A binder for this site on an HNH endonuclease signature motif containing protein from Actinomycetes faced a mixed surface. Aliphatic side chains, prolines and aromatic rings lay among several glutamates and an arginine, and covering nonpolar groups tends to pay only if nearby charges keep their water or find a partner. The binder was a 119-residue nanobody.

Target sequence: MPTIPKPRPTLRERILAKVEENEAGCWIWQGARDSKGYGKIKVDGIQRGAHRVAYEALVAPITPGLVIDHLCRVTLCVNPEHLEPVTYLVNNLRGEGLPARYAERTHCDKGHEFTPENTYLCKQPRNPSRFSRRCRTCERIRDGERRRAKKALNRS

Starting nanobody: QVKLQESGGGLVQPGESLTLSCAVSVRLSSINILGWYRQAPGKQREMVASIKRGGSTYYLDSVKGRFTVSRDNTKNTVKLQMNSLKPEDTAIYYCNALLIRRLRANDYWGQGTQVTVSS

Structure prediction before any mutation:
């Protein structure tokens, strides 16, 4: 009779065995860490970010090109409720390049929504580690106003 | 413990729409992730869409822009609006709830509902 191999622990089981929950609900990674303080876990012989592996094991695949934002700001947290896949630009706005109040804005001063398609990021001239958002809709409107003003001048 | 009941499947023509519904036996606020999976004959089950308790969503690339997952916490229901259906969407669709308590993850599954898009 063939022997039935003992099942290996699932990736979810491996992850959950290496975390401790704190009072804020963060799942603090207890395994290996890289030099930047992020958790690491080996999957099929490859070291990977524990937060990325936890998100994929518990929630969903991460779209190629996205990074994981820690909503709780705790780099060792792997609780998928505290993790969000975002573009690199959104992650910079939330953590490093903008004041938190500016990052909370969802609409420009004229009420157009800051969607990825409607947003252009510019480095601030006096502080190039910071970004400001520009509304593409407002730029299209200003360009049209400039063209009409130019046409009006030419008729005189 | 968690019971899930799908409804709304059926046979449709390409380009048509269906709305799948899933009745959940517990308050949705107690569920960490609600999702829809599908399995076509001879293929592995795949996640189609999910919604986290905090409201953020995931969609499989092939259904983005056509499918929308939503929930009604008052009625304890999860819905999948499926627009612009294609023959490739033919599958059994399953509702799923992931509960995580005391660092233990448990999946609960519905019985599935058939969606057939004629070719």
């Amino acid at each position: 009779m063939p022997t039935i191999p003992k099942p290996r622990p699932t990736l979810r089981e491996r992850i959950l065995a290496k975390v401790e929950e704190n009072e804020a609900g963060c799942w603090i990674w207890q395994g290996a860490r890289d030099s930047k303080g992020y958790g690491k876990i080996k999957v099929d012989g490859i070291q990977r970010g524990a937060h990325r592996v936890a998100y994929e094991a518990l929630v969903a695949p991460i779209t190629p090109g996205l990074v994981i934002d820690h909503l709780c700001r705790v780099t060792l947290c792997v609780n998928p409720e505290h993790l969000e896949p975002v573009t690199y630009l959104v992650n910079n706005l939330r953590g490093e390049g903008l004041p938190a109040r500016y990052a909370e804005r969802t609409h420009c001063d004229k009420g157009h929504e800051f969607t990825p398609e409607n947003t252009y990021l510019c480095k601030q001239p006096r502080n190039p580690s910071r970004f400001s958002r520009r509304c593409r809709t407002c730029e299209r409107i200003r360009d049209g106003e400039r063209r009409r003003a130019k046409k009006a001048l030419n008729r005189s | 413990q968690v019971k899930l009941q799908e409804s709304g499947g059926g046979l449709v023509q390409p380009g048509e729409s269906l709305t799948l519904s899933c009745a959940v036996s517990v308050r949705l606020s107690s569920i960490n992730i609600l999702g829809w999976y599908r399995q076509a004959p001879g293929k592995q089950r795949e996640m189609v869409a999910s919604i986290k308790r905090g409201g953020s969503t995931y969609y499989l690339d092939s259904v983005k822009g056509r499918f929308t997952v939503s929930r009604d916490n008052t009625k304890n229901t999860v819905k999948l609006q499926m627009n612009s259906l294609k023959p490739e969407d033919t599958a059994i669709y399953y509702c799923n709830a992931l509960l995580i308590r005391r660092l233990r993850a448990n999946d609960y599954w519905g019985q599935g509902t058939q969606v057939t898009v004629s070719s």

Numbering runs sequentially along each chain and follows no antibody scheme. Every structure and effect described here came from computation, and none was measured. Each round applied edits to the best design so far, which I call the parent.

Round 1 made K52->M/R104->Q/N106->T, and the variant seemed, in the prediction, to bind more strongly than the starting design. In CDR2, K52 had rested against target V59 and hydrogen bonded to the backbone of target P80 and L83. Methionine gave up those bonds and lay against target V59, P80 and E81, plausibly sparing the cost of burying a charge. In CDR3, position 104 only grazed target L16 before and after, and 106 had no lasting contact. The contacts pointed to M52, but it was never tested alone. All three edits were carried forward.

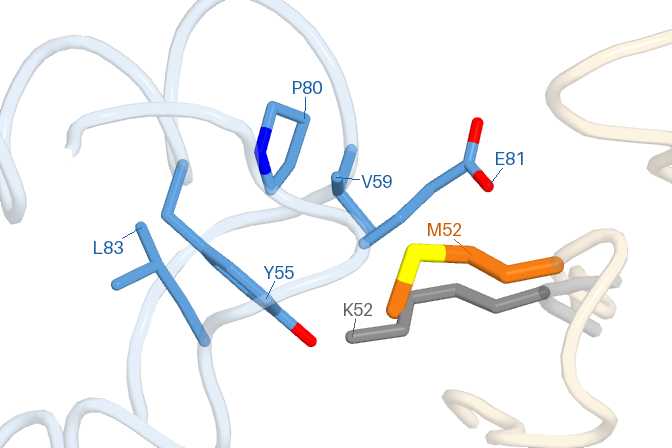
K52->M, with the old side chain in gray, the new one in orange, and target Y55, V59, P80, E81 and L83 in blue. In every panel, a dashed line is a polar contact in that particular model; only those that persist from model to model count as bonds in the text.

Round 2 tried L98->D/R102->G/T106->N, and modelled binding dropped. L98 in CDR3 had leaned on target R12 and L58. The aspartate formed a salt bridge with R12 and touched target L16, with the nanobody docked differently. G102 brushed target V19 and E20, where the arginine had held nothing steadily, and position 106 stayed free. The new salt bridge apparently could not offset the other changes, and the parent stayed.

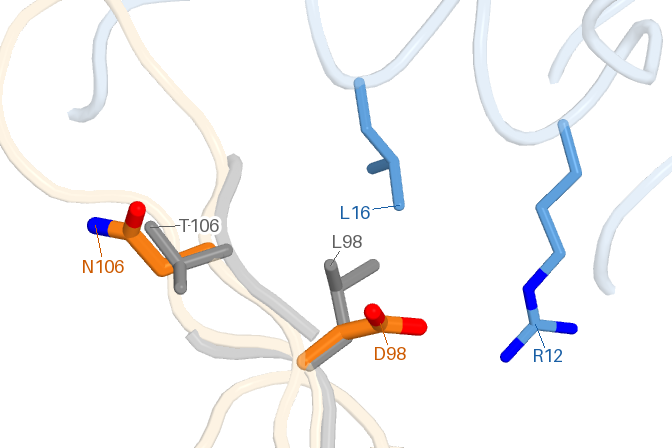
L98->D/T106->N near target R12 and L16, with the old binder overlaid on the new pose.

In round 3, the predicted effect of L98->R was a large reduction in binding. In place of leucine's nonpolar contacts, arginine hydrogen bonded to the backbone of target L58 and brought its positive charge near target R12. Its broad guanidinium group may have fitted poorly beside another arginine. The edit was dropped.

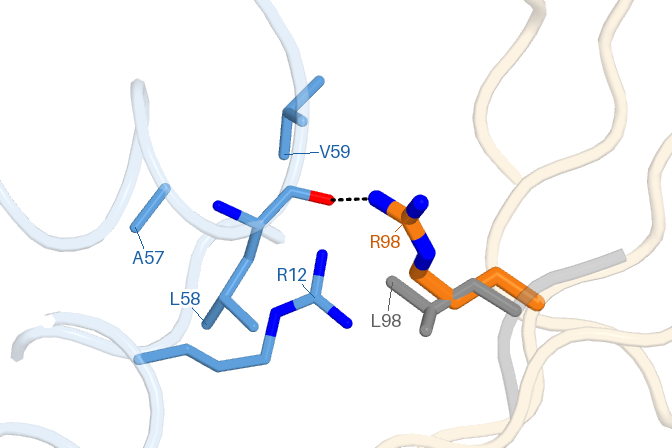
L98->R beside target R12, A57, L58 and V59.

Round 4's I100->P variant seemed, by computation, to bind far less strongly than the parent. I100 in CDR3 had touched target W27 and L58, whereas proline reached only W27. The nanobody shifted, gaining contacts that included a hydrogen bond from its Y37 to target R12, but its I33, Y58 and L98 came off target V59, P61 and R12, respectively. Proline's shorter reach and restricted backbone could both have contributed. I100 was retained.

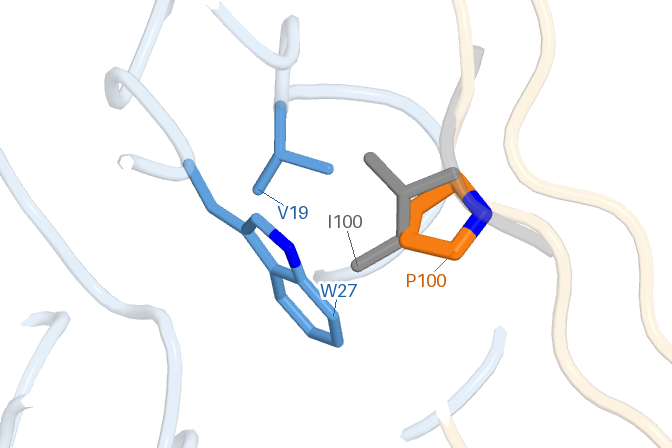
I100->P near target V19 and W27, with the old binder overlaid on the new pose.

Round 5 tried I33->V, and predicted binding rose. This CDR1 position sat against target V59 with either side chain, so the contacts did not explain the gain. Valine is still branched and nonpolar but has one carbon fewer, which perhaps allowed an easier fit. V33 joined the parent.

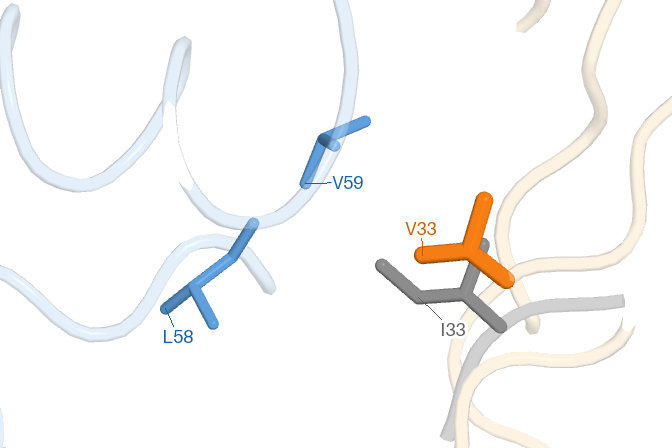
I33->V next to target L58 and V59.

In round 6, the computed effect of L98->K on binding was an improvement. Leucine had been touching target L58, while lysine lay against target V59 with its charge close to target R12. The pose moved: binder I100 reached target P80, binder R102 hydrogen bonded to the backbone of target L16 and V19, and binder L103 lost its packing against target L16, V19 and W27. Since arginine at 98 had fared badly, charge alone could not account for this. The slimmer lysine may have allowed a CDR3 arrangement worth more than the repulsion cost. K98 was carried forward.

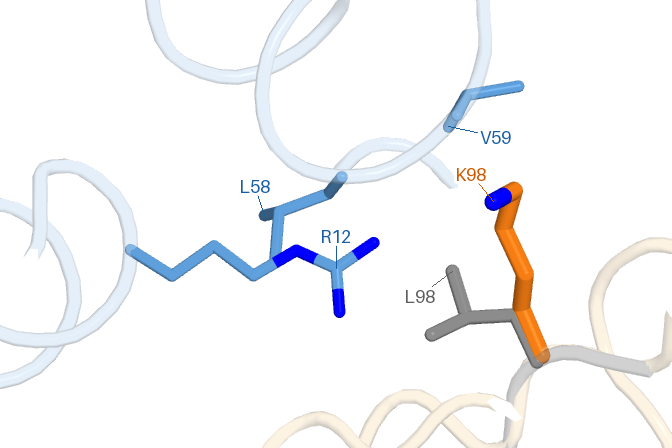
L98->K among target R12, L58 and V59, with the old binder overlaid on the new pose.

Round 7 made K98->I/R101->M/D107->M, and the variant appeared in the model to bind much more weakly than the parent. I98 only skimmed target R12 and L58, and M101 lost the arginine's faint contact with target L16 and W27. M107 lay against target R12 but could not replace the aspartate's salt bridge. Binder L103 returned to target V19 and W27, while I100 and R102 lost their round 6 gains. That reversal or the missing bridge could have been responsible, and none of the edits was kept.

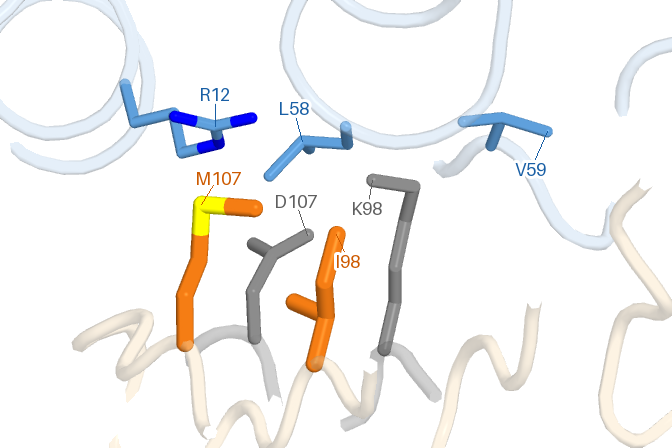
K98->I/D107->M with target R12, L58 and V59.

Round 8 tried N32->T/K98->E/R102->G, and modelled binding fell sharply. In the parent, N32 in CDR1 hydrogen bonded to target E81, K98 touched target V59, and R102 stretched across target V19, E21 and W27 while making its backbone hydrogen bonds. Glycine has no side chain to do that work. However, the variant could not be placed reliably, so its contacts and each edit's share of the loss remained unknown. The parent stood.

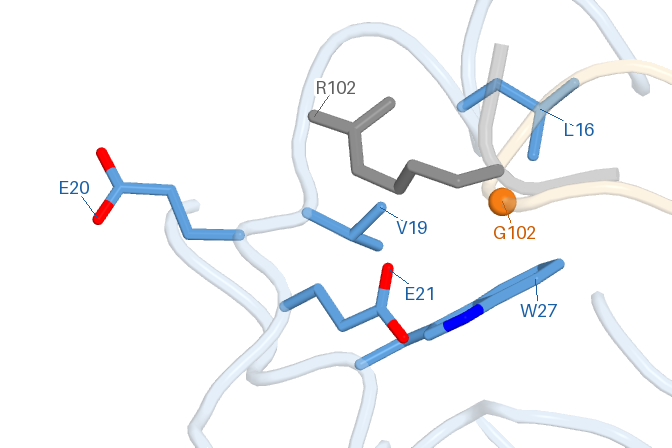
R102->G near target L16, V19, E21 and W27, with the variant overlaid on the parent's pose.

In round 9, the predicted effect of Y58->E/L103->G/T106->E was a steep loss of binding. Y58 in CDR2 had lain against target A60 and P61, a nonpolar spot that should suit a ring better than a carboxylate. Binder L103 and T106 had only grazed target L16 and R12, respectively, though glycine might also have loosened CDR3. No dependable pose emerged to check either idea, and the edits were discarded.

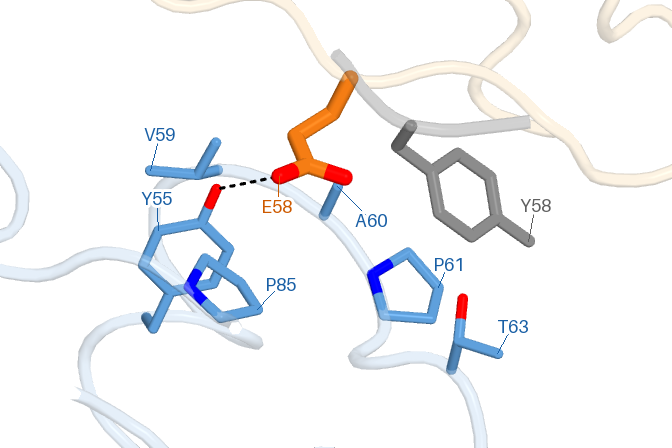
Y58->E with target Y55, V59, A60, P61, T63 and P85.

Round 10's A105->D variant seemed, as modelled, to bind far less strongly than the parent. The small CDR3 alanine had sat against target R12, and aspartate made a salt bridge to it. Meanwhile binder K98 left target V59 and the vicinity of R12, and binder I100 lost target P80. The charges looked better on paper, but the new pairing probably disturbed more valuable packing. A105 stayed.

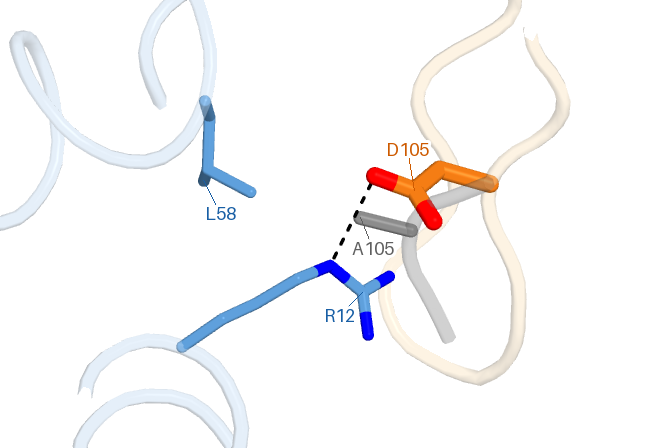
A105->D beside target R12 and L58.

Round 11 tried Y58->R/R102->H/D107->S, and computed binding dropped heavily. The edits replaced the ring on target A60 and P61, the arginine that reached the backbone of target L16 and V19, and the acid paired with target R12. With several parts of the interface altered and no trustworthy pose for the variant, no single edit could be blamed. The parent was unchanged.

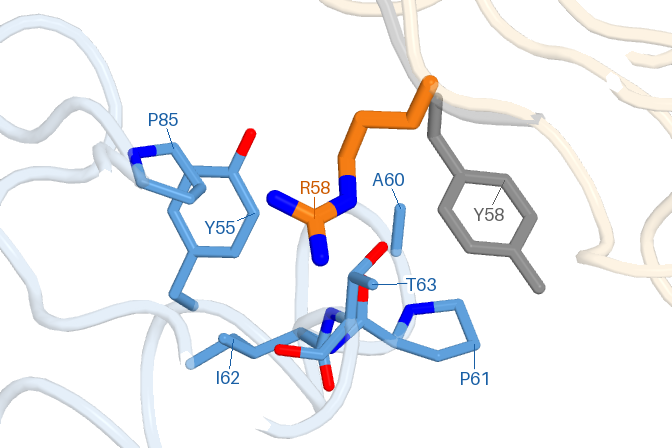
Y58->R near target Y55, A60, P61 and T63, with the variant overlaid on the parent's pose.

In round 12, the modelled effect of K98->L/R102->G/Q104->T was a large reduction in binding. Leucine settled back on target R12 and L58, G102 kept none of the arginine's contacts, and T104 brushed target L16 as glutamine had. The nanobody slid, taking its I100 off target P80 and its A105 off target R12. The likely cost was the dismantling of the arrangement from round 6, and the edits were not kept.

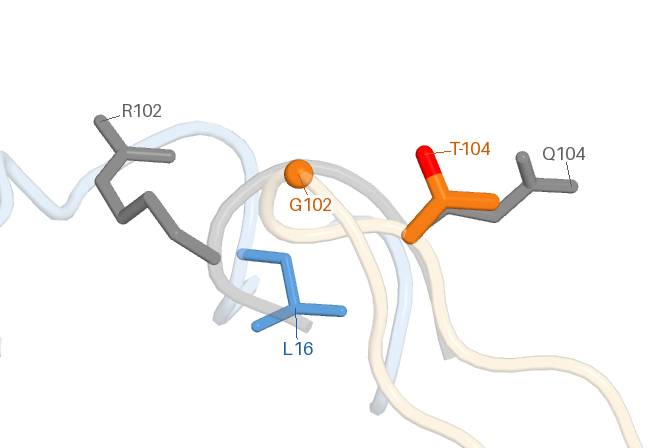
R102->G/Q104->T near target L16, with the old binder overlaid on the new pose.

Round 13's Y59->F variant seemed, in the prediction, to bind about as strongly as the parent. Neither ring at this CDR2 position made lasting contact with the target, so removing the hydroxyl presumably changed little at the interface. The parent kept Y59.

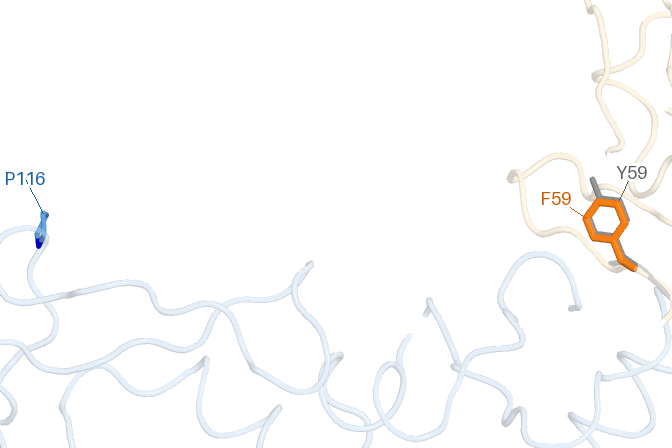
Y59->F, with target P116 drawn.

Round 14 tried V33->F/S50->V/R102->I, and predicted binding fell a long way. The bulkier F33 spread from target V59 onto P80 and E81, while position 50 in CDR2 remained marginal. I102 still covered target V19, E21 and W27, but the arginine's backbone hydrogen bonds were gone. Binder N32, Y37 and Y58 gained contacts, yet M52 lost target Y55 and V59, and Y58 no longer packed against target P61. Crowding around target V59 and the missing hydrogen bonds were both plausible causes. The variant was set aside.

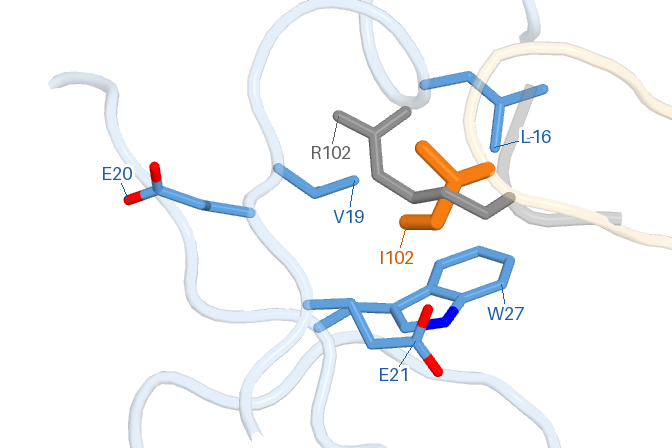
R102->I with target L16, V19, E20, E21 and W27.

In round 15, the computed effect of D107->N was a large reduction in binding. D107 in CDR3 had formed a salt bridge with target R12, and asparagine offers nearly the same shape without the charge. The variant had no reliable pose to inspect, but so small an edit, made alone, suggested that the negative charge mattered. D107 was retained.

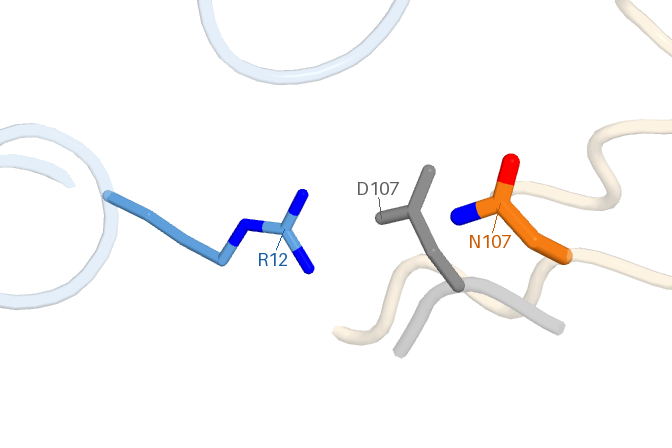
D107->N beside target R12.

Round 16's K98->V variant appeared, by prediction, to bind far more weakly than the parent. Lysine had reached target V59, whereas valine touched target L16 in a different binding pose. A short, branched side chain probably could not support the parent's arrangement, even though it removed the like charge near target R12. K98 stayed.

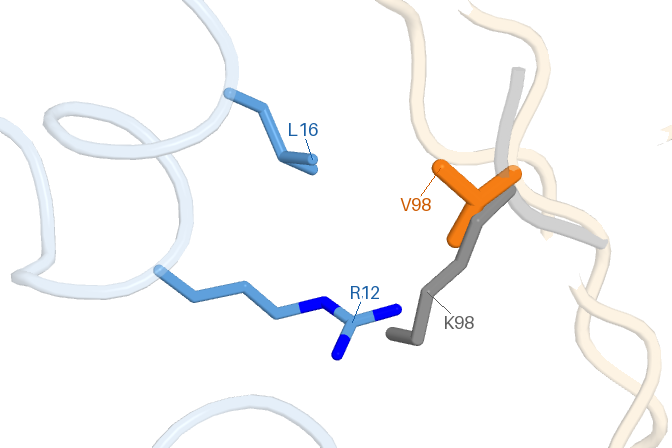
K98->V near target R12 and L16, with the old binder overlaid on the new pose.

The best design overall was the parent from round 6, carrying I33->V/K52->M/L98->K/R104->Q/N106->T. It was predicted to bind far better than the start, with a confidently modelled interface.

Its sequence: QVKLQESGGGLVQPGESLTLSCAVSVRLSSINVLGWYRQAPGKQREMVASIMRGGSTYYLDSVKGRFTVSRDNTKNTVKLQMNSLKPEDTAIYYCNAKLIRRLQATDYWGQGTQVTVSS

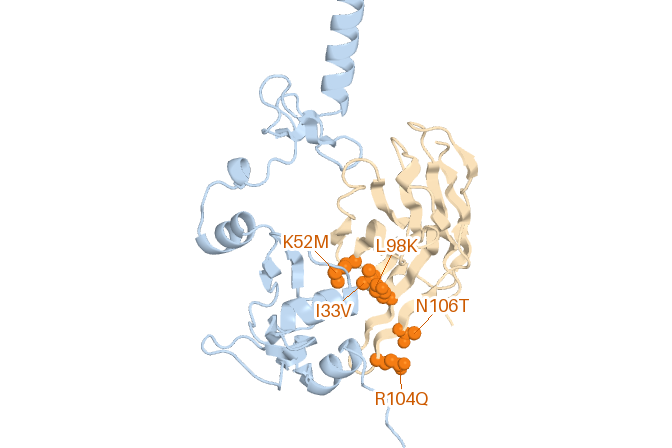
The whole final complex, with the target in pale blue, the binder in pale orange, and side chains that differ from the start as orange spheres.

For this target, the predictions favored nonpolar cover around target V59, supplied by a compact V33 and a flexible M52, with binder M47 on target A60 and the Y58 ring on A60 and P61. Binder N32 and R53 gave target E81 polar partners. Of these binder positions, only 33 was tested alone. In CDR3, the predictions favored isoleucine at 100 against target W27, L58 and P80, and a small alanine at 105 and an acid at 107 beside target R12. Lysine did best at 98 despite the neighboring positive charge. Arginine at 102 combined packing with hydrogen bonds to the target backbone, though it was only ever replaced alongside other edits.

The predictions disfavored proline at 100, arginine or valine at 98, aspartate at 105 and loss of the charge at 107. An added salt bridge to target R12 was no guarantee of better predicted binding, because the value of a charge seemed to depend on how the rest of CDR3 then lay against the target.